# Design review: a minibinder against a Bacteroidota cold-shock protein

The starting design is a 79-residue minibinder with three helices and a C-terminal loop, and the modelling does not settle on where it sits on its target. That target is a cold-shock protein from Bacteroidota, possibly a single domain of it. All structures and binding outcomes here come from computational prediction, and none has been measured.

Target sequence: MIREGVVVFFNKLRGFGSICSNHEIFAFVARDVKGAIYTFNEVTFLVKETLSGKRAYEIKLLIRNLFAERK

Starting design: SEEEREELFAAKDELGEKAHEAAKKSPSREELIKKIEKLAKEILAKIKSPKVKRRFRRAVKWFISKIKKFKNKKAIFAQ

Backbone model:
């Protein structure tokens, strides 16, 4: 099930970050990001359960506005 | 310049990481937003470039507006 969220932070050097969606925080690793995303971007993602909690994967930049502000 | 771009990215990442920690302790979205505003003021004080300050303020407003959207009754997906 595809979810929408906002990247809270993405530490590219350490290769991990988190996404906020509907009051929940989802951890992610850089390997699961498709393309380029930056802190405070809107993204789509899928959720899986892991031993350490909920994790986001298949993370992609959400393109709502075709004309502006994709950077 | 590249220095200004790096200063902006560093400020946004610092806010994001601190906001992540604040989110763990916040009982409501409203309380989280207040904490983000406080953290942003602290980080802003450390920014030297006026151009970076203006862009950082803009980025924070954008971030808060996105957080508020998740709280709106309109479900982009689950409500």
């Amino acid at each position: 099930m595809i979810r929408e969220g906002v990247v809270v932070f993405f530490n590219k050097l350490r290769g991990f970050g988190s996404i906020c969606s509907n009051h929940e925080i989802f951890a992610f690793v850089a390997r699961d990001v498709k393309g380029a995303i930056y802190t405070f971007n809107e993204v789509t993602f899928l959720v899986k359960e892991t031993l350490s909690g909920k994790r986001a994967y298949e993370i992609k930049l959400l393109i709502r506005n075709l004309f502006a502000e994709r950077k | 310049s590249e220095e200004e771009r790096e200063e902006l990215f560093a400020a946004k990442d610092e806010l994001g990481e601190k906001a992540h920690e604040a989110a763990k302790k916040s009982p409501s979205r409203e309380e989280l937003i207040k904490k983000i505003e406080k953290l942003a003021k602290e980080i802003l004080a450390k920014i030297k470039s006026p151009k970076v300050k203006r862009r950082f303020r803009r980025a924070v407003k954008w971030f808060i507006s996105k957080i508020k959207k998740f709280k709106n009754k309109k479900a982009i997906f689950a409500q």

Every mutation is in the binder. Each step is built on the running best and compared with it, beginning with the starting design.

## Step 1: I76M

With I76M, predicted binding is essentially unchanged. The mutation replaces a branched hydrophobic side chain in the C-terminal loop with a longer, more flexible one. Neither version has a reliable placement on the target, so there are no contacts to compare. The starting design remains the running best.

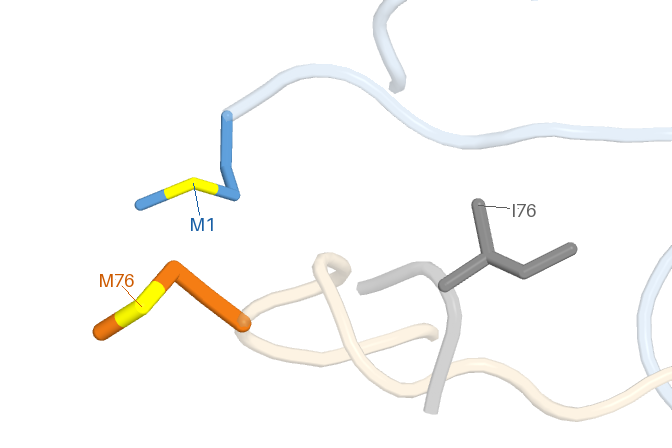
I76M near target M1, with the old binder laid onto the new pose, the old side chain in gray, the new one in orange and target residues in blue. These views use one predicted model apiece and draw its polar contacts as dashes; the text follows the consensus of the predictions, so the two can differ.

## Step 2: F63N/I76P

The F63N/I76P variant is predicted to bind worse and is dropped. It trades an aromatic ring on helix 3 for a small polar amide and puts proline, which lacks a backbone NH, in the loop. Either could be costly, but the binding mode is still uncertain and no contact explains the result.

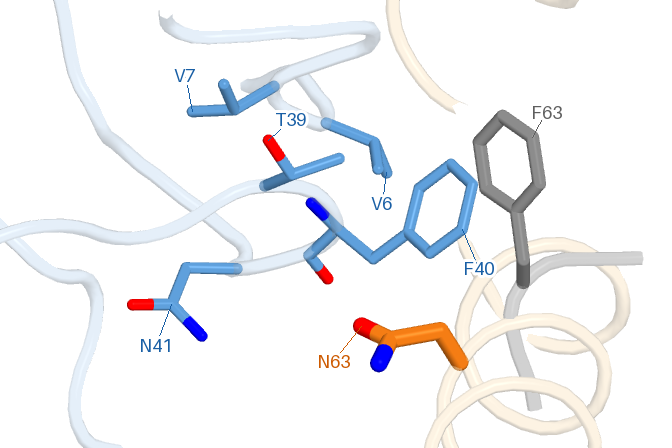
F63N with target V6, V7, T39, F40 and N41.

## Step 3: L15F/H20T

Predicted affinity is lower with L15F/H20T. Both mutations lie on helix 1, where one adds aromatic bulk and the other replaces an imidazole ring with a short, branched side chain. With no dependable pose before or after, the loss cannot be traced to either. The starting design stays.

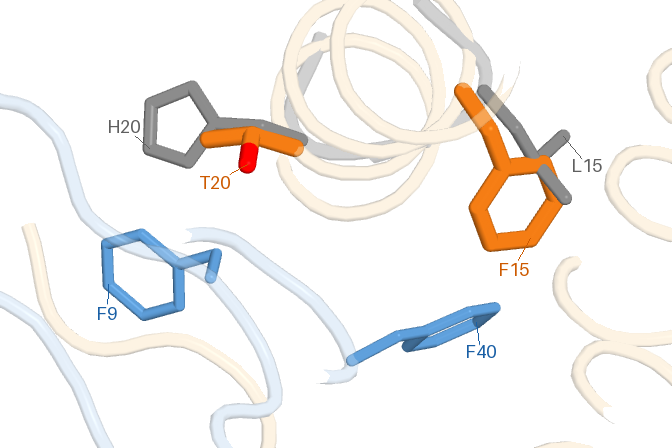
L15F and H20T with target F9 and F40, the old binder laid onto the new pose.

## Step 4: F70Y

F70Y is predicted to bind far more tightly and becomes the running best. With phenylalanine at this helix 3 position the pose was unresolved; with tyrosine the binder takes a definite place. Y70 lies against target E4, G5, V6, C20 and E42, hydrogen bonds to E42, and makes backbone-to-backbone hydrogen bonds with target N22 and H23.

The only chemical addition is a hydroxyl. The likely explanation is that this site suits a ring with a polar tip: the ring covers the nonpolar surface around target V6 and C20, while the hydroxyl reaches the E42 carboxylate and helps fix the orientation.

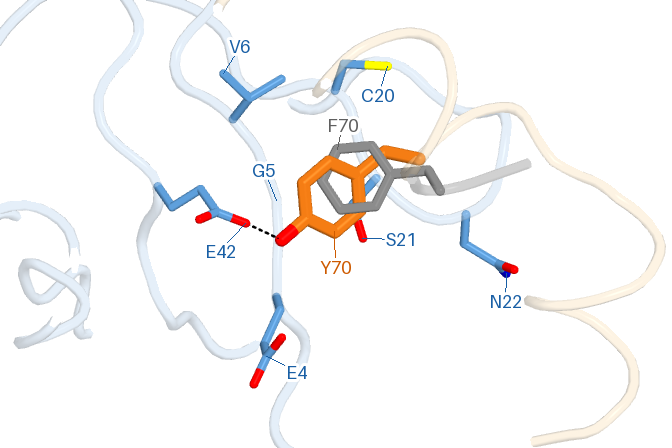
F70Y with target E4, G5, V6, C20, S21, N22 and E42.

## Step 5: K53R/W62F

Predicted binding is sharply reduced by K53R/W62F, both on helix 3, and the F70Y design is retained. Position 53 has no persistent target contact as lysine or arginine. W62 hydrogen bonds to the backbone of target F40, whereas F62 has no side-chain donor and rests against target E42 instead.

Elsewhere, binder I67 loses target C20, Y70 loses its packing against target V6 and E42, and binder R29 picks up target H23. The contacts point toward position 62, though this pair alone cannot establish that.

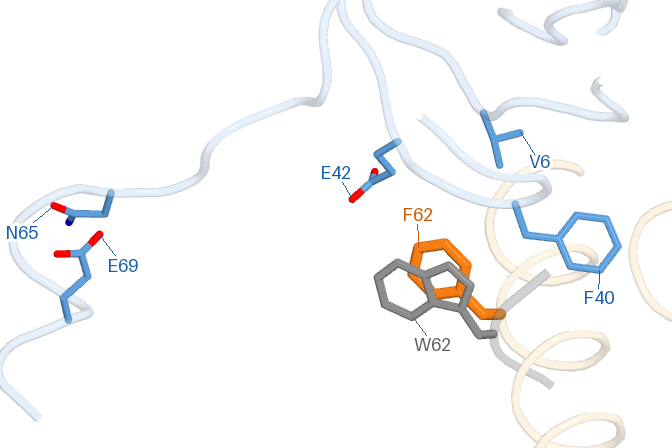
W62F with target V6, F40, E42, N65 and E69.

## Step 6: R29K

R29K is far inferior by the score and is discarded. R29, on helix 2, has no lasting contact with the target in the running best, yet with lysine the pose becomes uncertain. The positive charge is conserved, and the contacts do not explain the drop.

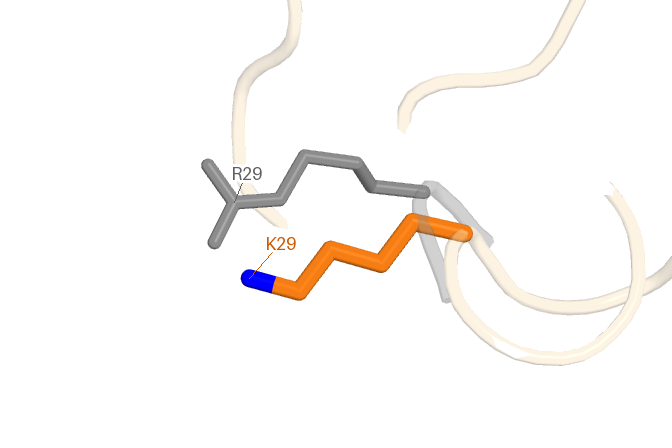
R29K, with no target residue close enough to be drawn.

## Step 7: E37K

E37K leaves predicted affinity about where it was, so the running best stands. Neither glutamate nor lysine at this helix 2 position consistently touches the target, which is probably why reversing the charge matters so little.

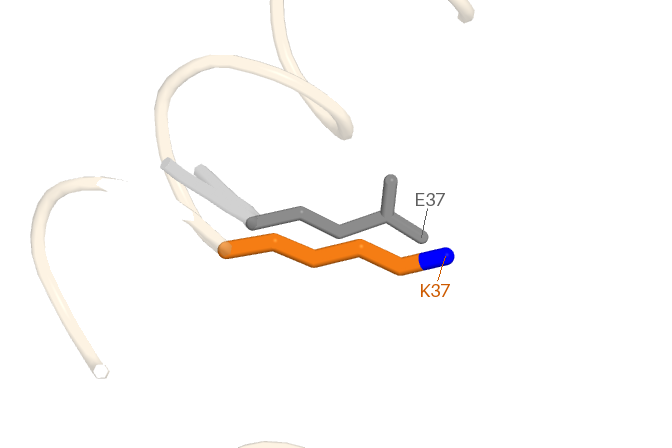
E37K, with no target residue near enough to appear.

## Step 8: I67Q

The design carrying I67Q is predicted to bind much more weakly and is set aside. I67, on helix 3, sits against target C20; with glutamine the binder has no well-defined placement. A polar amide is plausibly a poor partner for the largely nonpolar cysteine, and may also support the binder's fold less well.

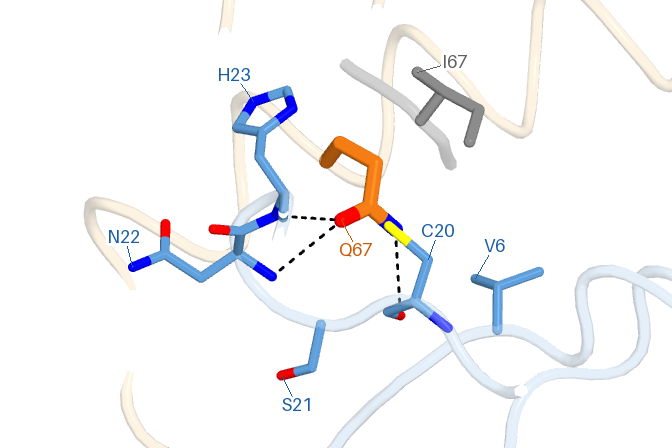
I67Q with target V6, C20, S21, N22 and H23.

## Step 9: D13E/E17R

D13E/E17R greatly lowers predicted affinity and is not kept. On helix 1, D13 hydrogen bonds to target T39 and E17 lies against target F9. After the mutations, the pose can no longer be trusted. Lengthening residue 13 could misplace its carboxylate, and arginine at 17 brings both extra bulk and the opposite charge, but their effects cannot be separated.

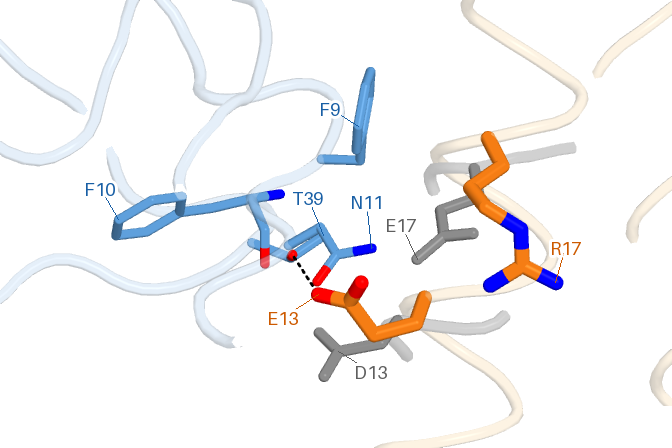
D13E and E17R with target F9, F10, N11 and T39.

## Step 10: W62F

On its own, W62F is predicted to bind far worse, so tryptophan stays. As in step 5, the hydrogen bond to the target F40 backbone gives way to contact with target E42. Binder I67 again loses target C20, and Y70 its packing against V6 and E42.

This mutation is therefore enough to produce a large loss without K53R. The indole, with its NH donor and broader ring, appears to hold helix 3 in a position that its neighbours depend on.

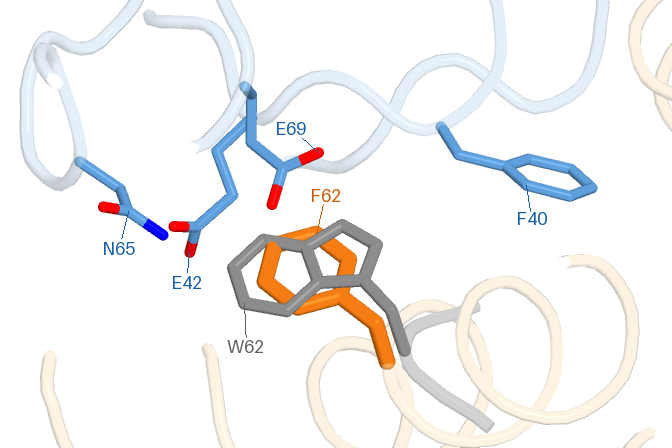
W62F with target F40, E42, N65 and E69.

## Step 11: K66E

With K66E, predicted binding is heavily reduced, and the mutation is rejected. K66, on helix 3, lies against target V6 and E42 and forms a salt bridge with E42. The glutamate variant has no reliable pose. It probably turns that attraction into repulsion, next to the same carboxylate that Y70 uses.

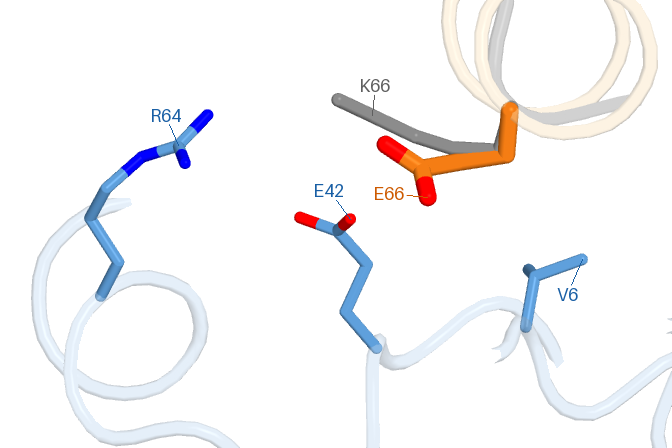
K66E with target V6, E42 and R64, the variant laid onto the earlier design's pose.

## Step 12: K71M

Predicted binding is improved by K71M, which joins F70Y in the running best. At this loop position just past helix 3, lysine touches target H23, while methionine settles against target C20. An uncharged, flexible side chain plausibly suits that nonpolar spot better. Binder E17 also gains a hydrogen bond to target N11, so a small shift of the whole binder may contribute.

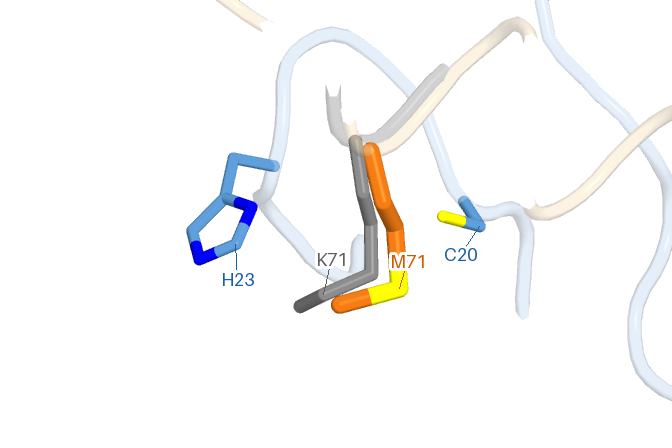
K71M with target C20 and H23.

## Step 13: K12L/K69N

K12L/K69N is predicted to bind much worse, leaving the F70Y/K71M design in place. K12, on helix 1, lies against target F40. K69, on helix 3, forms a salt bridge with target E42, although it is also near the positive target R64. The variant has no settled binding mode. Losing the salt bridge may outweigh any relief from repulsion, but K12L could equally be responsible.

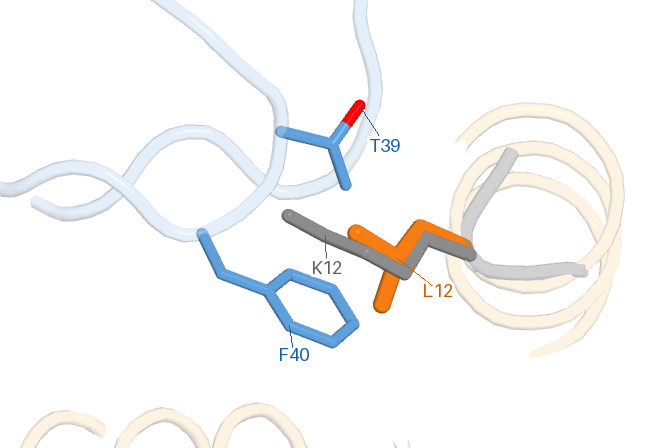
K12L with target T39 and F40.

## Step 14: I33V

Predicted binding is about the same with I33V, and it is not carried forward. This helix 2 residue makes no regular target contact at either size. Elsewhere, binder K74 gains contact with target H23 and binder E17 loses its hydrogen bond to target N11, with little net effect.

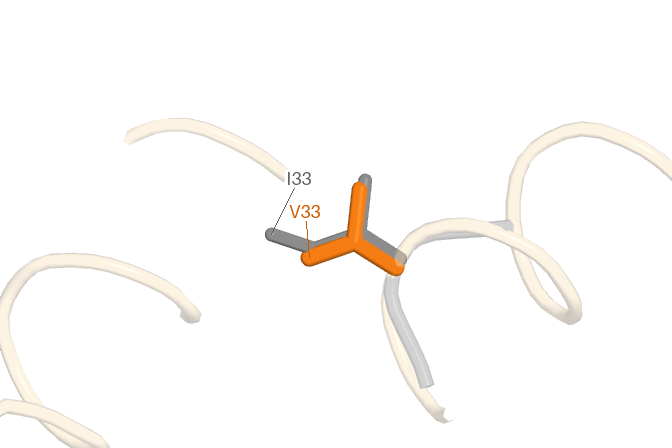
I33V, with no target residue within drawing range.

## Step 15: F63M

Predicted affinity falls steeply with F63M, so phenylalanine is retained. F63, on helix 3, fits against the hydrophobic patch of target V6, V8 and F40; with methionine the pose is in doubt. Since methionine is also nonpolar, the site seems to need the shape and rigidity of a ring. The decline with F63N/I76P is compatible with this, though it does not isolate position 63.

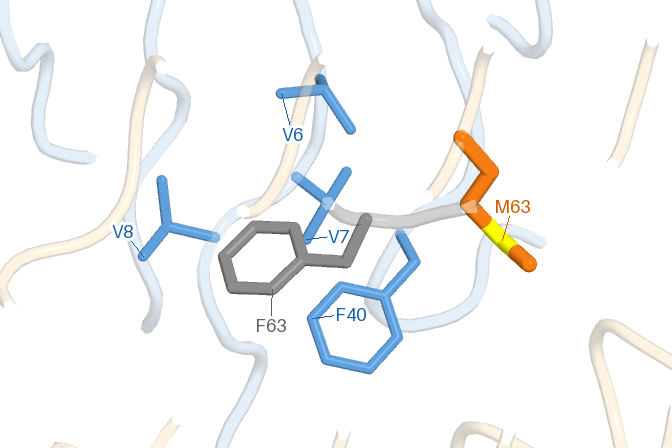
F63M with target V6, V7, V8 and F40.

## Step 16: N72H/A75L

The N72H/A75L variant is predicted to bind better and becomes the running best. Neither loop position previously held a target contact. Now H72 just grazes target N22 and H23, while L75 lies against target H23 and I25. Binder I76 gains backbone-to-backbone hydrogen bonds with H23 and I25, and binder F77 meets I25, while M71 loses target C20.

The loop appears to line up along the target's strand edge, perhaps held there by the larger leucine. L75 has the clearer contacts, but neither mutation is tested alone.

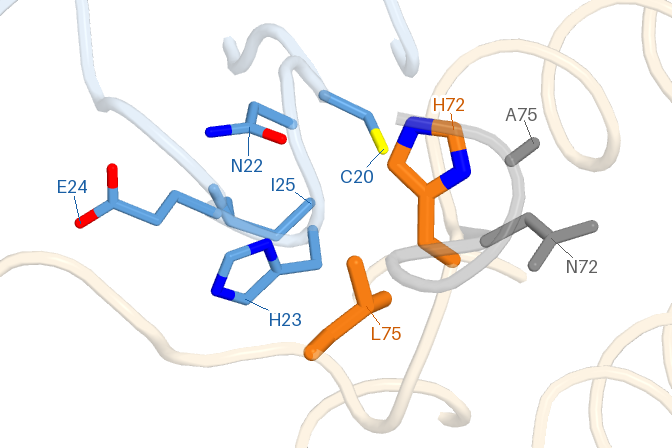
N72H and A75L with target C20, N22, H23, E24 and I25, the old binder laid onto the new pose.

## The final design: F70Y/K71M/N72H/A75L

The best design overall carries F70Y/K71M/N72H/A75L. It is predicted to bind far more tightly than the start, and its interface is modelled with confidence.

Final design: SEEEREELFAAKDELGEKAHEAAKKSPSREELIKKIEKLAKEILAKIKSPKVKRRFRRAVKWFISKIKKYMHKKLIFAQ

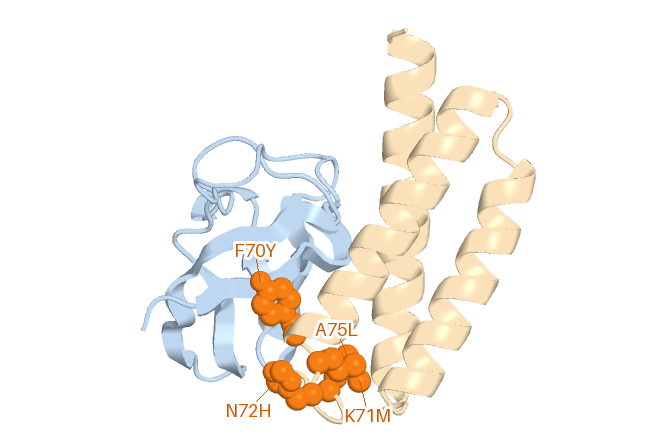
The whole final complex, with the target in pale blue, the binder in pale orange and side chains that differ from the start as orange spheres.

## What this target wants from a binder

The predictions favor a helix laid across target V6, V8, F40 and E42. Single mutations support tyrosine at binder position 70 to combine packing with a hydrogen bond to E42, tryptophan at 62 to reach the F40 backbone, phenylalanine at 63 for the hydrophobic patch, and a positive side chain at 66. Binder K69 also pairs with E42. Nonpolar residues are preferred at 67 and 71, although their contacts with target C20 do not persist in the final model.

On helix 1, binder K12 and L15 cover target F40, D13 hydrogen bonds to target T39, and E17 and H20 flank target F9 while hydrogen bonding to target N11 and S18, respectively. These positions are tested only in pairs, so their individual needs are less certain. In the loop, the models favor hydrophobic L75 and F77 against target I25, with the backbone of I76 and A78 free to pair with the target strand.

The predictions argue against an acid at 66, a polar amide at 67, and the loss of the hydroxyl at 70, the indole at 62 or the ring at 63. Helix 2 tolerates I33V and E37K, but R29K shows that a conservative mutation outside the modelled contacts can still be costly.